Interviewer: This site on a bacterial DUF1805 domain-containing protein is mostly loops, with polar backbone lying beside small nonpolar patches. How does a 73-residue minibinder satisfy both kinds of chemistry?

The target is: MNRPAHTDIDIDIDIDIDLRSLRVVHSITELKAEDAGCIAVSGSHGGLSAARYAVAARPLLSVFNDAGIGKDDAGIAGLALLQLHGLAACTVSHNSACIGDAHSTLNEGVIQHMNNAARALGVAPGQRCVEVVEALRSTKR

The starting binder is: GNYIPYNLLSSKKQQKHLIRKGAEQNPDLDEKDINPDDYELIEQKYDKEEDTYYFTFESKKTGQKIDGYEPYL

Folding the sequences together gives this model.
């Protein structure tokens, strides 16, 4: 039985109250309005079409696959769109994670590109996606 | 050439992943019999309206083809 004034309160309360929801979805189209403020990890590309779904759902941070960057930076073009909406976004390298596989993005993904909103959250090139998620979920503000 | 906005094939990891996905999508193929190292890409197409990457791999040993697709959304 939980009692007042014990050390578990500090950790459990912060996790339960401040813990940002983690959404691991193979496609960014699976996000819903109730996911606003979540950390969204998807297997989707980071281009404009996928980014529009994150604009609508408004996650705290969205993580995409860069799809090999591609012509005219198509696989990361969504980062600028999300930045215009004040939404943090980044991509893992397609060398590190399989396209369409959100668990690969989360567990194997290495961040190589991010917008300024994501950089403000502490996202940096070379970080593993799991490290970014862990840091954000443990941050009190 | 052919306009493809993304570049998944510069990665061995992605090629292996796509070959296996194509094998899963073909009921006549047994994924356990597919060695990705035997295959090379011979055709690819991006459908902008569906946001879907279509591909064909062909075995260097047997000529067996694997047609597949990866929806990106």
């Amino acid at each position: 039985m939980n009692r007042p004034a014990h050390t578990d309160i500090d950790i459990d309360i912060d996790i339960d109250i401040d813990l940002r929801s983690l959404r691991v979805v193979h496609s960014i189209t699976e996000l819903k309005a109730e996911d606003a403020g979540c950390i969204a990890v998807s297997g989707s590309h980071g281009g404009l079409s996928a980014a529009r779904y994150a604009v609508a759902a408004r996650p705290l941070l969205s993580v995409f696959n860069d799809a090999g960057i591609g012509k005219d930076d198509a696989g990361i073009a969504g980062l600028a769109l999300l930045q215009l909406h004040g939404l943090a976004a980044c991509t893992v390298s397609h060398n590190s994670a399989c396209i369409g596989d959100a668990h690969s993005t989360l567990n194997e993904g290495v961040i190589q590109h991010m917008n300024n909103a994501a950089r403000a959250l502490g996202v940096a090139p070379g970080q593993r996606c799991v490290e970014v998620v862990e840091a954000l979920r443990s941050t009190k503000r | 050439g052919n306009y493809i906005p993304y570049n998944l094939l510069s990665s061995k990891k992605q090629q292996k992943h796509l070959i296996r996905k194509g094998a899963e999508q073909n009921p006549d193929l047994d994924e356990k019999d597919i060695n990705p190292d035997d295959y090379e890409l011979i055709e690819q197409k991006y459908d902008k309206e569906e946001d879907t990457y279509y591909f064909t791999f062909e075995s260097k040993k047997t000529g067996q083809k694997i047609d597949g697709y990866e929806p990106y959304l």

Designer: It needs hydrogen bonds to replace those made with water, and side chains shaped to cover the patches. Every structure and outcome here is predicted rather than measured.

Interviewer: What does changing the binder's glutamine 14 to serine do?

Designer: It is predicted to impair binding severely. From the first helix, Gln14 hydrogen-bonds to the backbone of target His94, Ala97 and Ile99. Serine is probably too short to span them, and no reliable binding arrangement emerges.

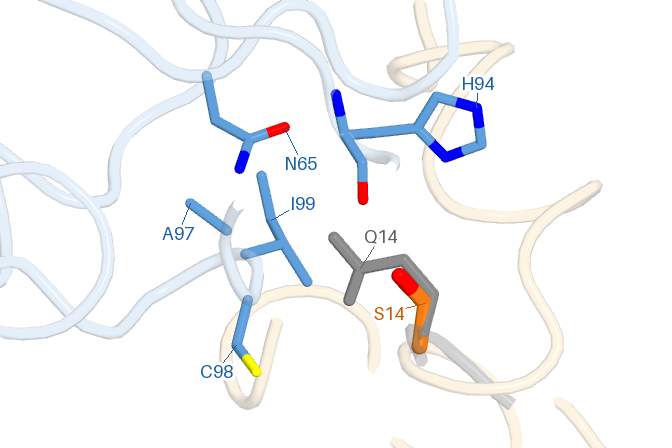
Glutamine 14 (gray) to serine (orange), overlaid on the earlier pose, with target His94, Ala97 and Ile99 in blue. These views use one predicted model apiece and draw its polar contacts as dashes; the text follows the consensus of the predictions, so the two can differ.

Interviewer: And lysine 13 to threonine, with leucine 73 to lysine?

Designer: The calculation strongly disfavors the pair and cannot place the binder with confidence. Helical Lys13 forms a salt bridge with target Glu108, while terminal Leu73 rests against target Ser49, Ala50 and Tyr53. Losing one charge or adding the other could be responsible.

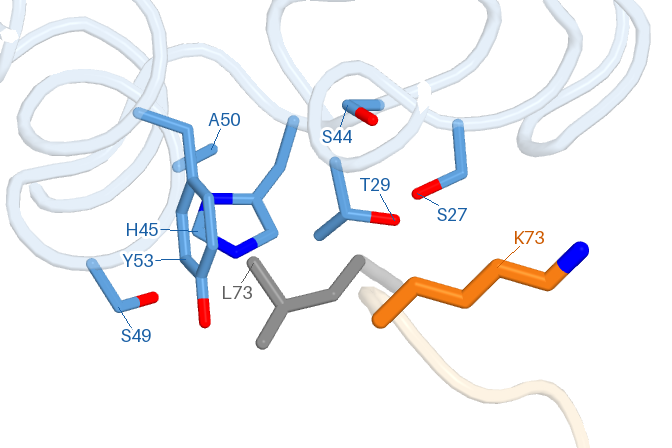
Leucine 73 to lysine, overlaid on the earlier pose, with target Ser49, Ala50 and Tyr53.

Interviewer: What about leucine 8 to glutamine, with glutamine 14 to methionine?

Designer: Predicted binding is much worse, with no dependable pose. Loop residue Leu8 covers target Ala67 and Ile99. This trial makes that side chain polar and also removes Gln14's amide, so the effects cannot be separated.

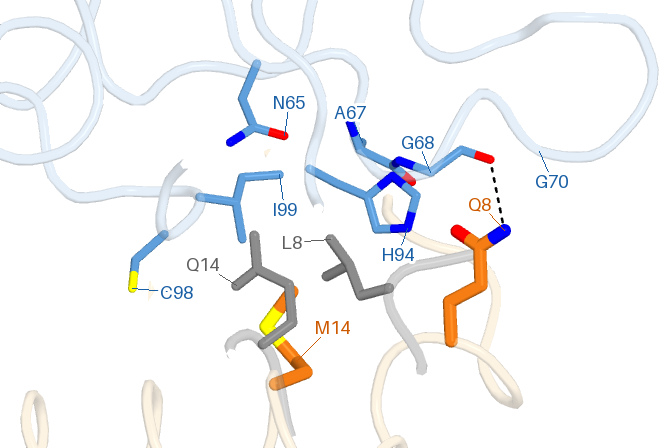
Leucine 8 to glutamine and glutamine 14 to methionine, with target Ala67, His94 and Ile99.

Interviewer: Tyrosine 6 to histidine, plus glutamine 14 to tyrosine?

Designer: These are heavily disfavored by the calculation, leaving the complex uncertain. In its loop, Tyr6 hydrogen-bonds to target His45 and lies against Ala67, Ala74 and Gly75. Histidine may fill that space poorly, but either substitution could be at fault.

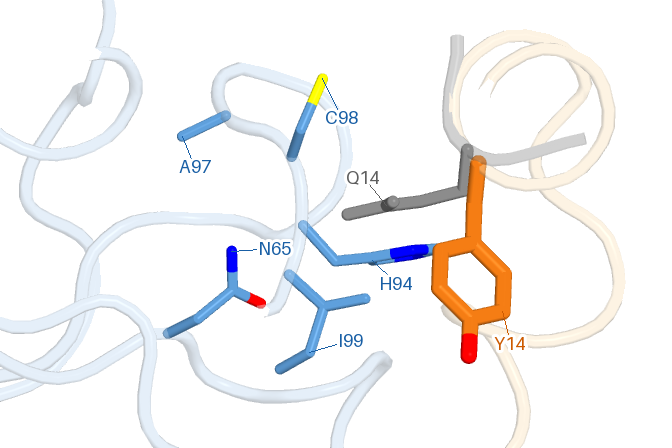
Glutamine 14 to tyrosine, overlaid on the earlier pose, with target His94, Ala97 and Ile99.

Interviewer: And glutamine 14 to tyrosine alone?

Designer: That is enough to impair predicted binding severely, again without a trustworthy pose. A bulky ring presumably cannot reproduce the amide's bonds to the target backbone.

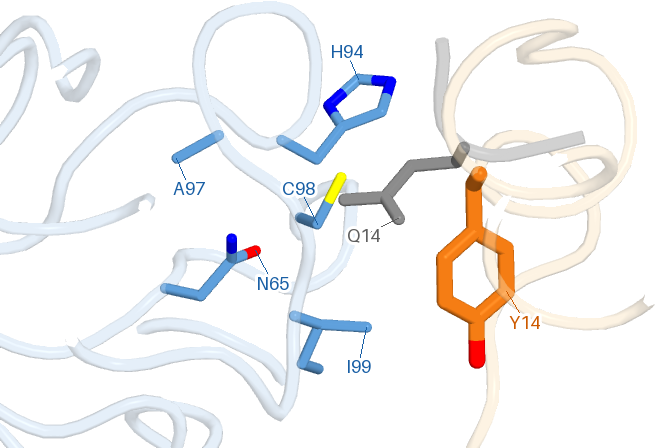
Glutamine 14 to tyrosine, with target His94, Cys98 and Ile99.

Interviewer: How does asparagine 7 to aspartate fare?

Designer: The calculation favors it, and it becomes the running best. Either loop residue makes a backbone hydrogen bond with target Ala67 and touches Gly68, so the contacts do not explain the gain.

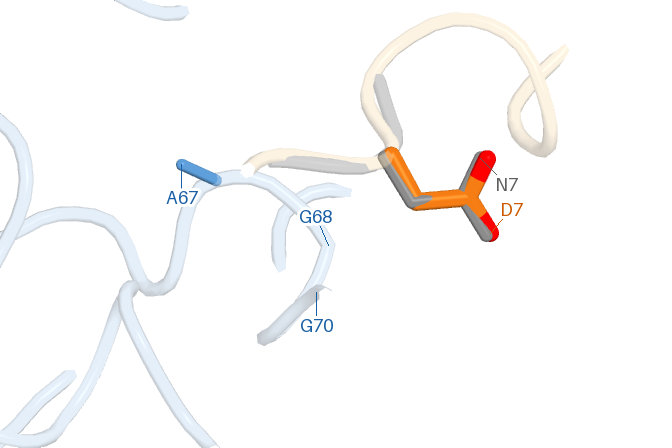
Asparagine 7 to aspartate, with target Ala67 and Gly68.

Interviewer: What of tyrosine 6 to phenylalanine, with serine 11 to glutamate?

Designer: Together they are predicted to impair binding greatly, and the binder's placement becomes unreliable. Phenylalanine lacks the hydroxyl for bonding to target His45. Glutamate adds bulk and charge where loop residue Ser11 bonds to target His94's backbone. Either might matter.

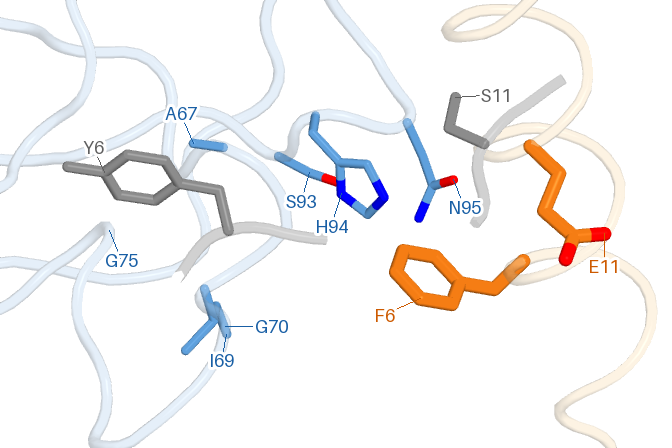
Tyrosine 6 to phenylalanine and serine 11 to glutamate, overlaid on the earlier pose, with target Ala67, His94 and Asn95.

Interviewer: Tyrosine 6 to arginine?

Designer: The calculation strongly disfavors it and finds no convincing complex. A flexible, charged chain seems a poor replacement for a ring lying against the target's alanines and glycine.

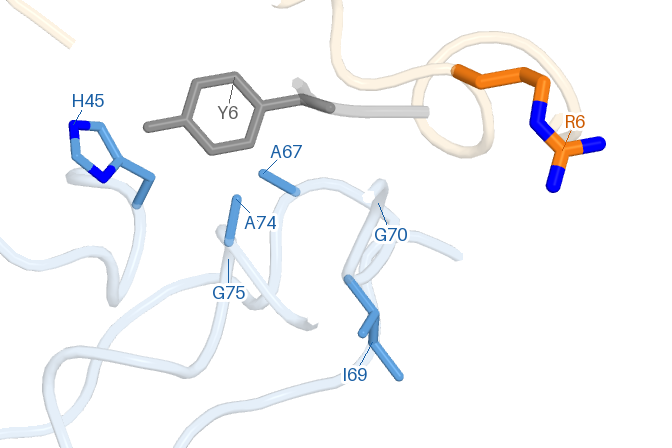
Tyrosine 6 to arginine, overlaid on the earlier pose, with target His45, Ala74 and Gly75.

Interviewer: What about leucine 73 to isoleucine?

Designer: It is predicted to impair binding. The backbone bond to target Ser27 survives, as does contact with target Ala50 and Tyr53, but Thr29 replaces Ser49 as a neighbor. Branching closer to the backbone may fit less well.

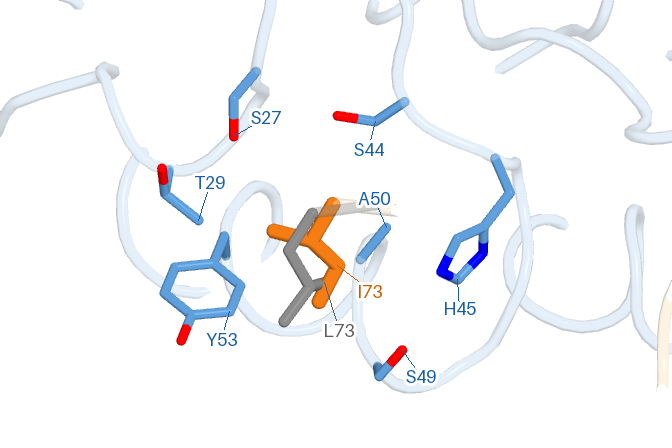
Leucine 73 to isoleucine, with target Thr29, Ser49 and Tyr53.

Interviewer: And glutamate 70 to phenylalanine?

Designer: This is disfavored by the calculation. Both side chains reach target Ile99 from the third strand, so the ring gains no new partner. Binder Asp51 also loses contact with target His45, which may contribute.

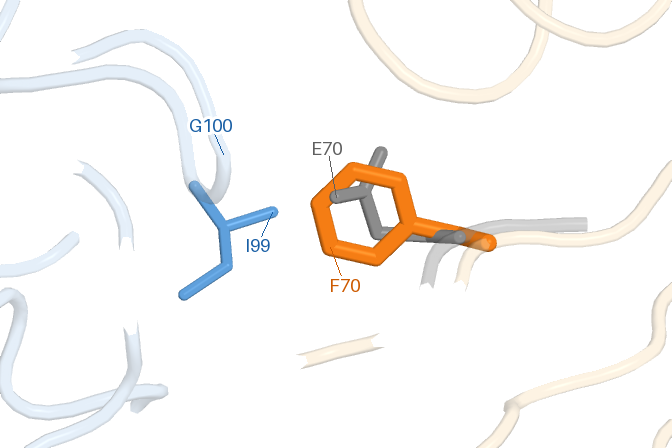
Glutamate 70 to phenylalanine, with target Ile99 and Gly100.

Interviewer: What happens with aspartate 7 to asparagine and tyrosine 72 to leucine?

Designer: Predicted binding improves greatly, making this the running best. Position 7 reverts with unchanged contacts, so Leu72 is the only difference from the start and accounts for the gain over it. In the terminal loop, Tyr72 leans on target His45 and Ile99. Leucine keeps the Ile99 contact and forms a backbone-to-backbone hydrogen bond with His45, perhaps because a smaller side chain lets the loop settle closer. Binder Gln14 does lose its bond to target His94.

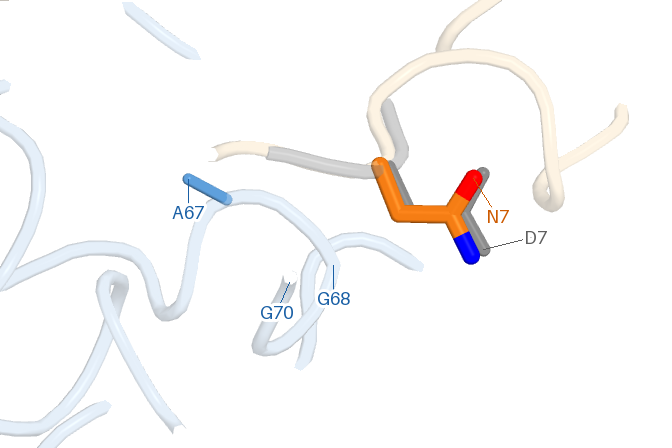
Aspartate 7 to asparagine, with target Ala67 and Gly68.

Interviewer: Leucine 8 to phenylalanine, with glutamate 70 to lysine?

Designer: The pair is strongly disfavored by the calculation. Phe8 still covers target Ala67 and Ile99, trading a backbone bond to His94 for one to Ala67, while Lys70 only grazes Ile99. Binder Ser11, Lys13 and His17 lose contacts too, suggesting that one or both substitutions shift the helix.

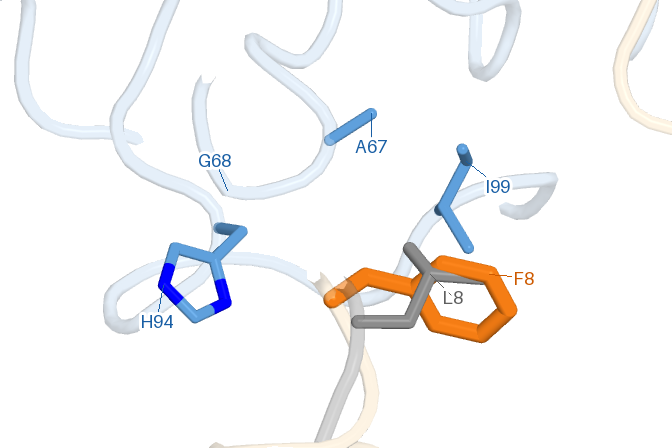
Leucine 8 to phenylalanine, with target Ala67, His94 and Ile99.

Interviewer: How about lysine 45 to phenylalanine in the binder?

Designer: Predicted binding is essentially unchanged, and the substitution is not kept. Neither residue at this first-strand position makes lasting contact with the target.

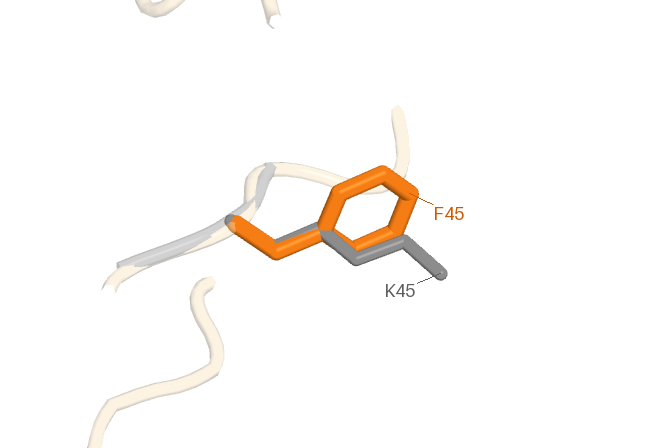
Lysine 45 to phenylalanine, with no target residue near enough to show.

Interviewer: Glutamine 14 to leucine?

Designer: That sharply impairs predicted binding. Leucine touches target Ile99, but its side chain cannot hydrogen-bond to the Ala97 and Ile99 backbone. Binder His17 loses its bond to Ile99, and Glu70 its contact there. Similar bulk apparently cannot replace the amide.

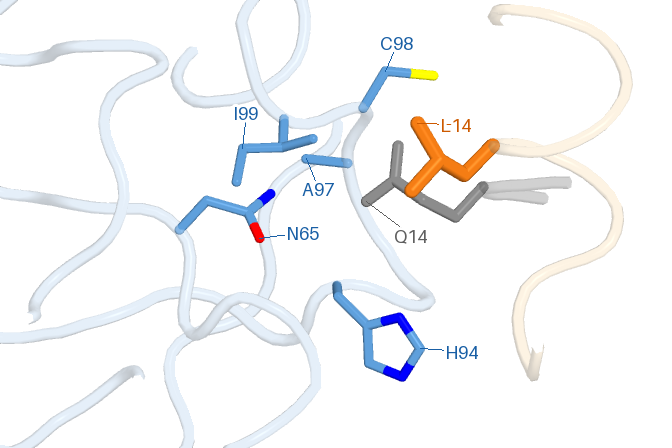
Glutamine 14 to leucine, with target Ala97, Cys98 and Ile99.

Interviewer: And leucine 72 to asparagine?

Designer: The calculation disfavors it heavily. Asn72 leaves target His45 and Ile99 for a backbone bond to Ser27, while binder Leu73 moves onto Ile99. Binder Ser11 and Gln14 also lose hydrogen bonds. The tail seems to rearrange without a nonpolar side chain at 72.

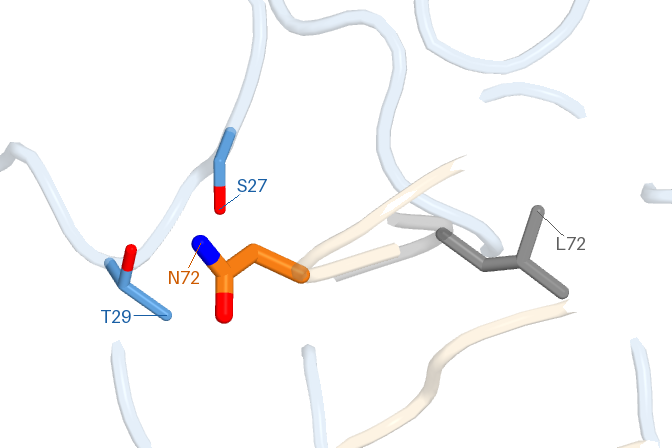
Leucine 72 to asparagine, with the old binder overlaid on the new pose beside target Ser27 and Thr29.

Interviewer: What about the binder's tyrosine 53 to leucine?

Designer: It is predicted to improve binding and joins the running best. Neither residue at this second-strand position steadily touches the target, so the effect is probably indirect. Binder Asn7 and Gln14 gain hydrogen bonds to target His94, and Leu8 gains one to target Ala67, although Glu70 leaves target Ile99.

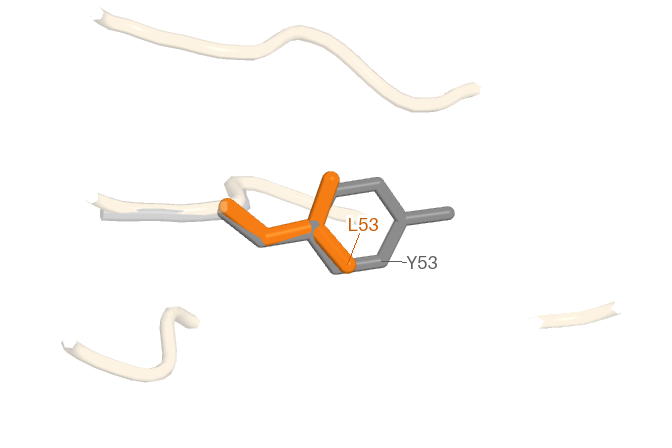
Binder tyrosine 53 to leucine, with no target residue near enough to show.

Interviewer: Histidine 17 to leucine?

Designer: A large loss of binding is predicted. Helical His17 touches target Cys98 and hydrogen-bonds to the Ile99 backbone. Leucine keeps only the Cys98 contact, and binder Gln14 no longer rests against target His94. The missing polar bond is a likely cause.

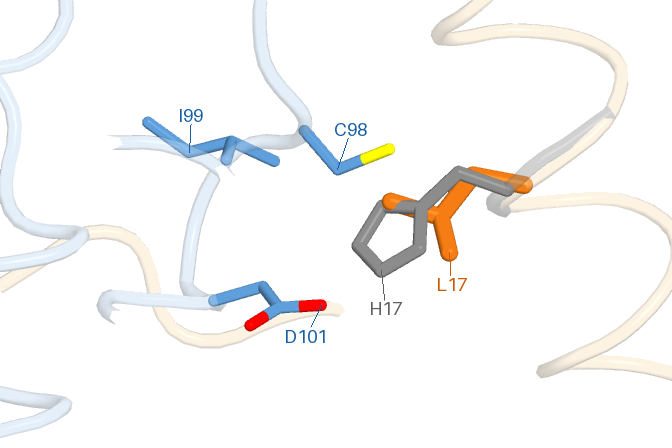
Histidine 17 to leucine, with target Cys98 and Ile99.

Interviewer: Which design is best overall?

Designer: The one carrying tyrosine 53 to leucine and tyrosine 72 to leucine. The calculation favors it greatly over the start and is confident in its interface.

Its sequence is: GNYIPYNLLSSKKQQKHLIRKGAEQNPDLDEKDINPDDYELIEQKYDKEEDTLYFTFESKKTGQKIDGYEPLL

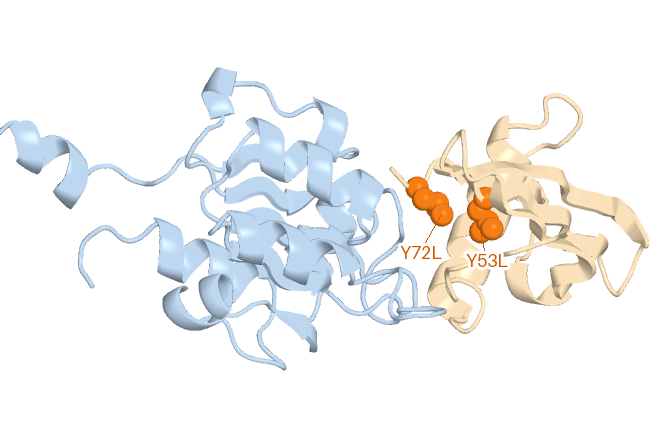
The final complex, with the target pale blue, the binder pale orange, and the substituted Leu53 and Leu72 as orange spheres.

Interviewer: So what does this target want from a binder?

Designer: The predictions favor polar side chains that reach its loop backbone: Gln14 for target His94, Ala97 and Ile99, and His17 for Ile99. They favor Tyr6 beside target His45, leucine at 72 against target Ile99, and leucine at 73 against target Ala50 and Tyr53. Away from the interface, leucine is preferred at binder position 53.

The best design also retains the backbone bonds of Asn7 and Leu8, a small Ser11 and the Lys13 salt bridge, though positions 8, 11 and 13 change only in paired substitutions. The predictions argue against short, aromatic or nonpolar replacements at 14, leucine at 17, arginine at 6, phenylalanine at 70, asparagine at 72 and isoleucine at 73.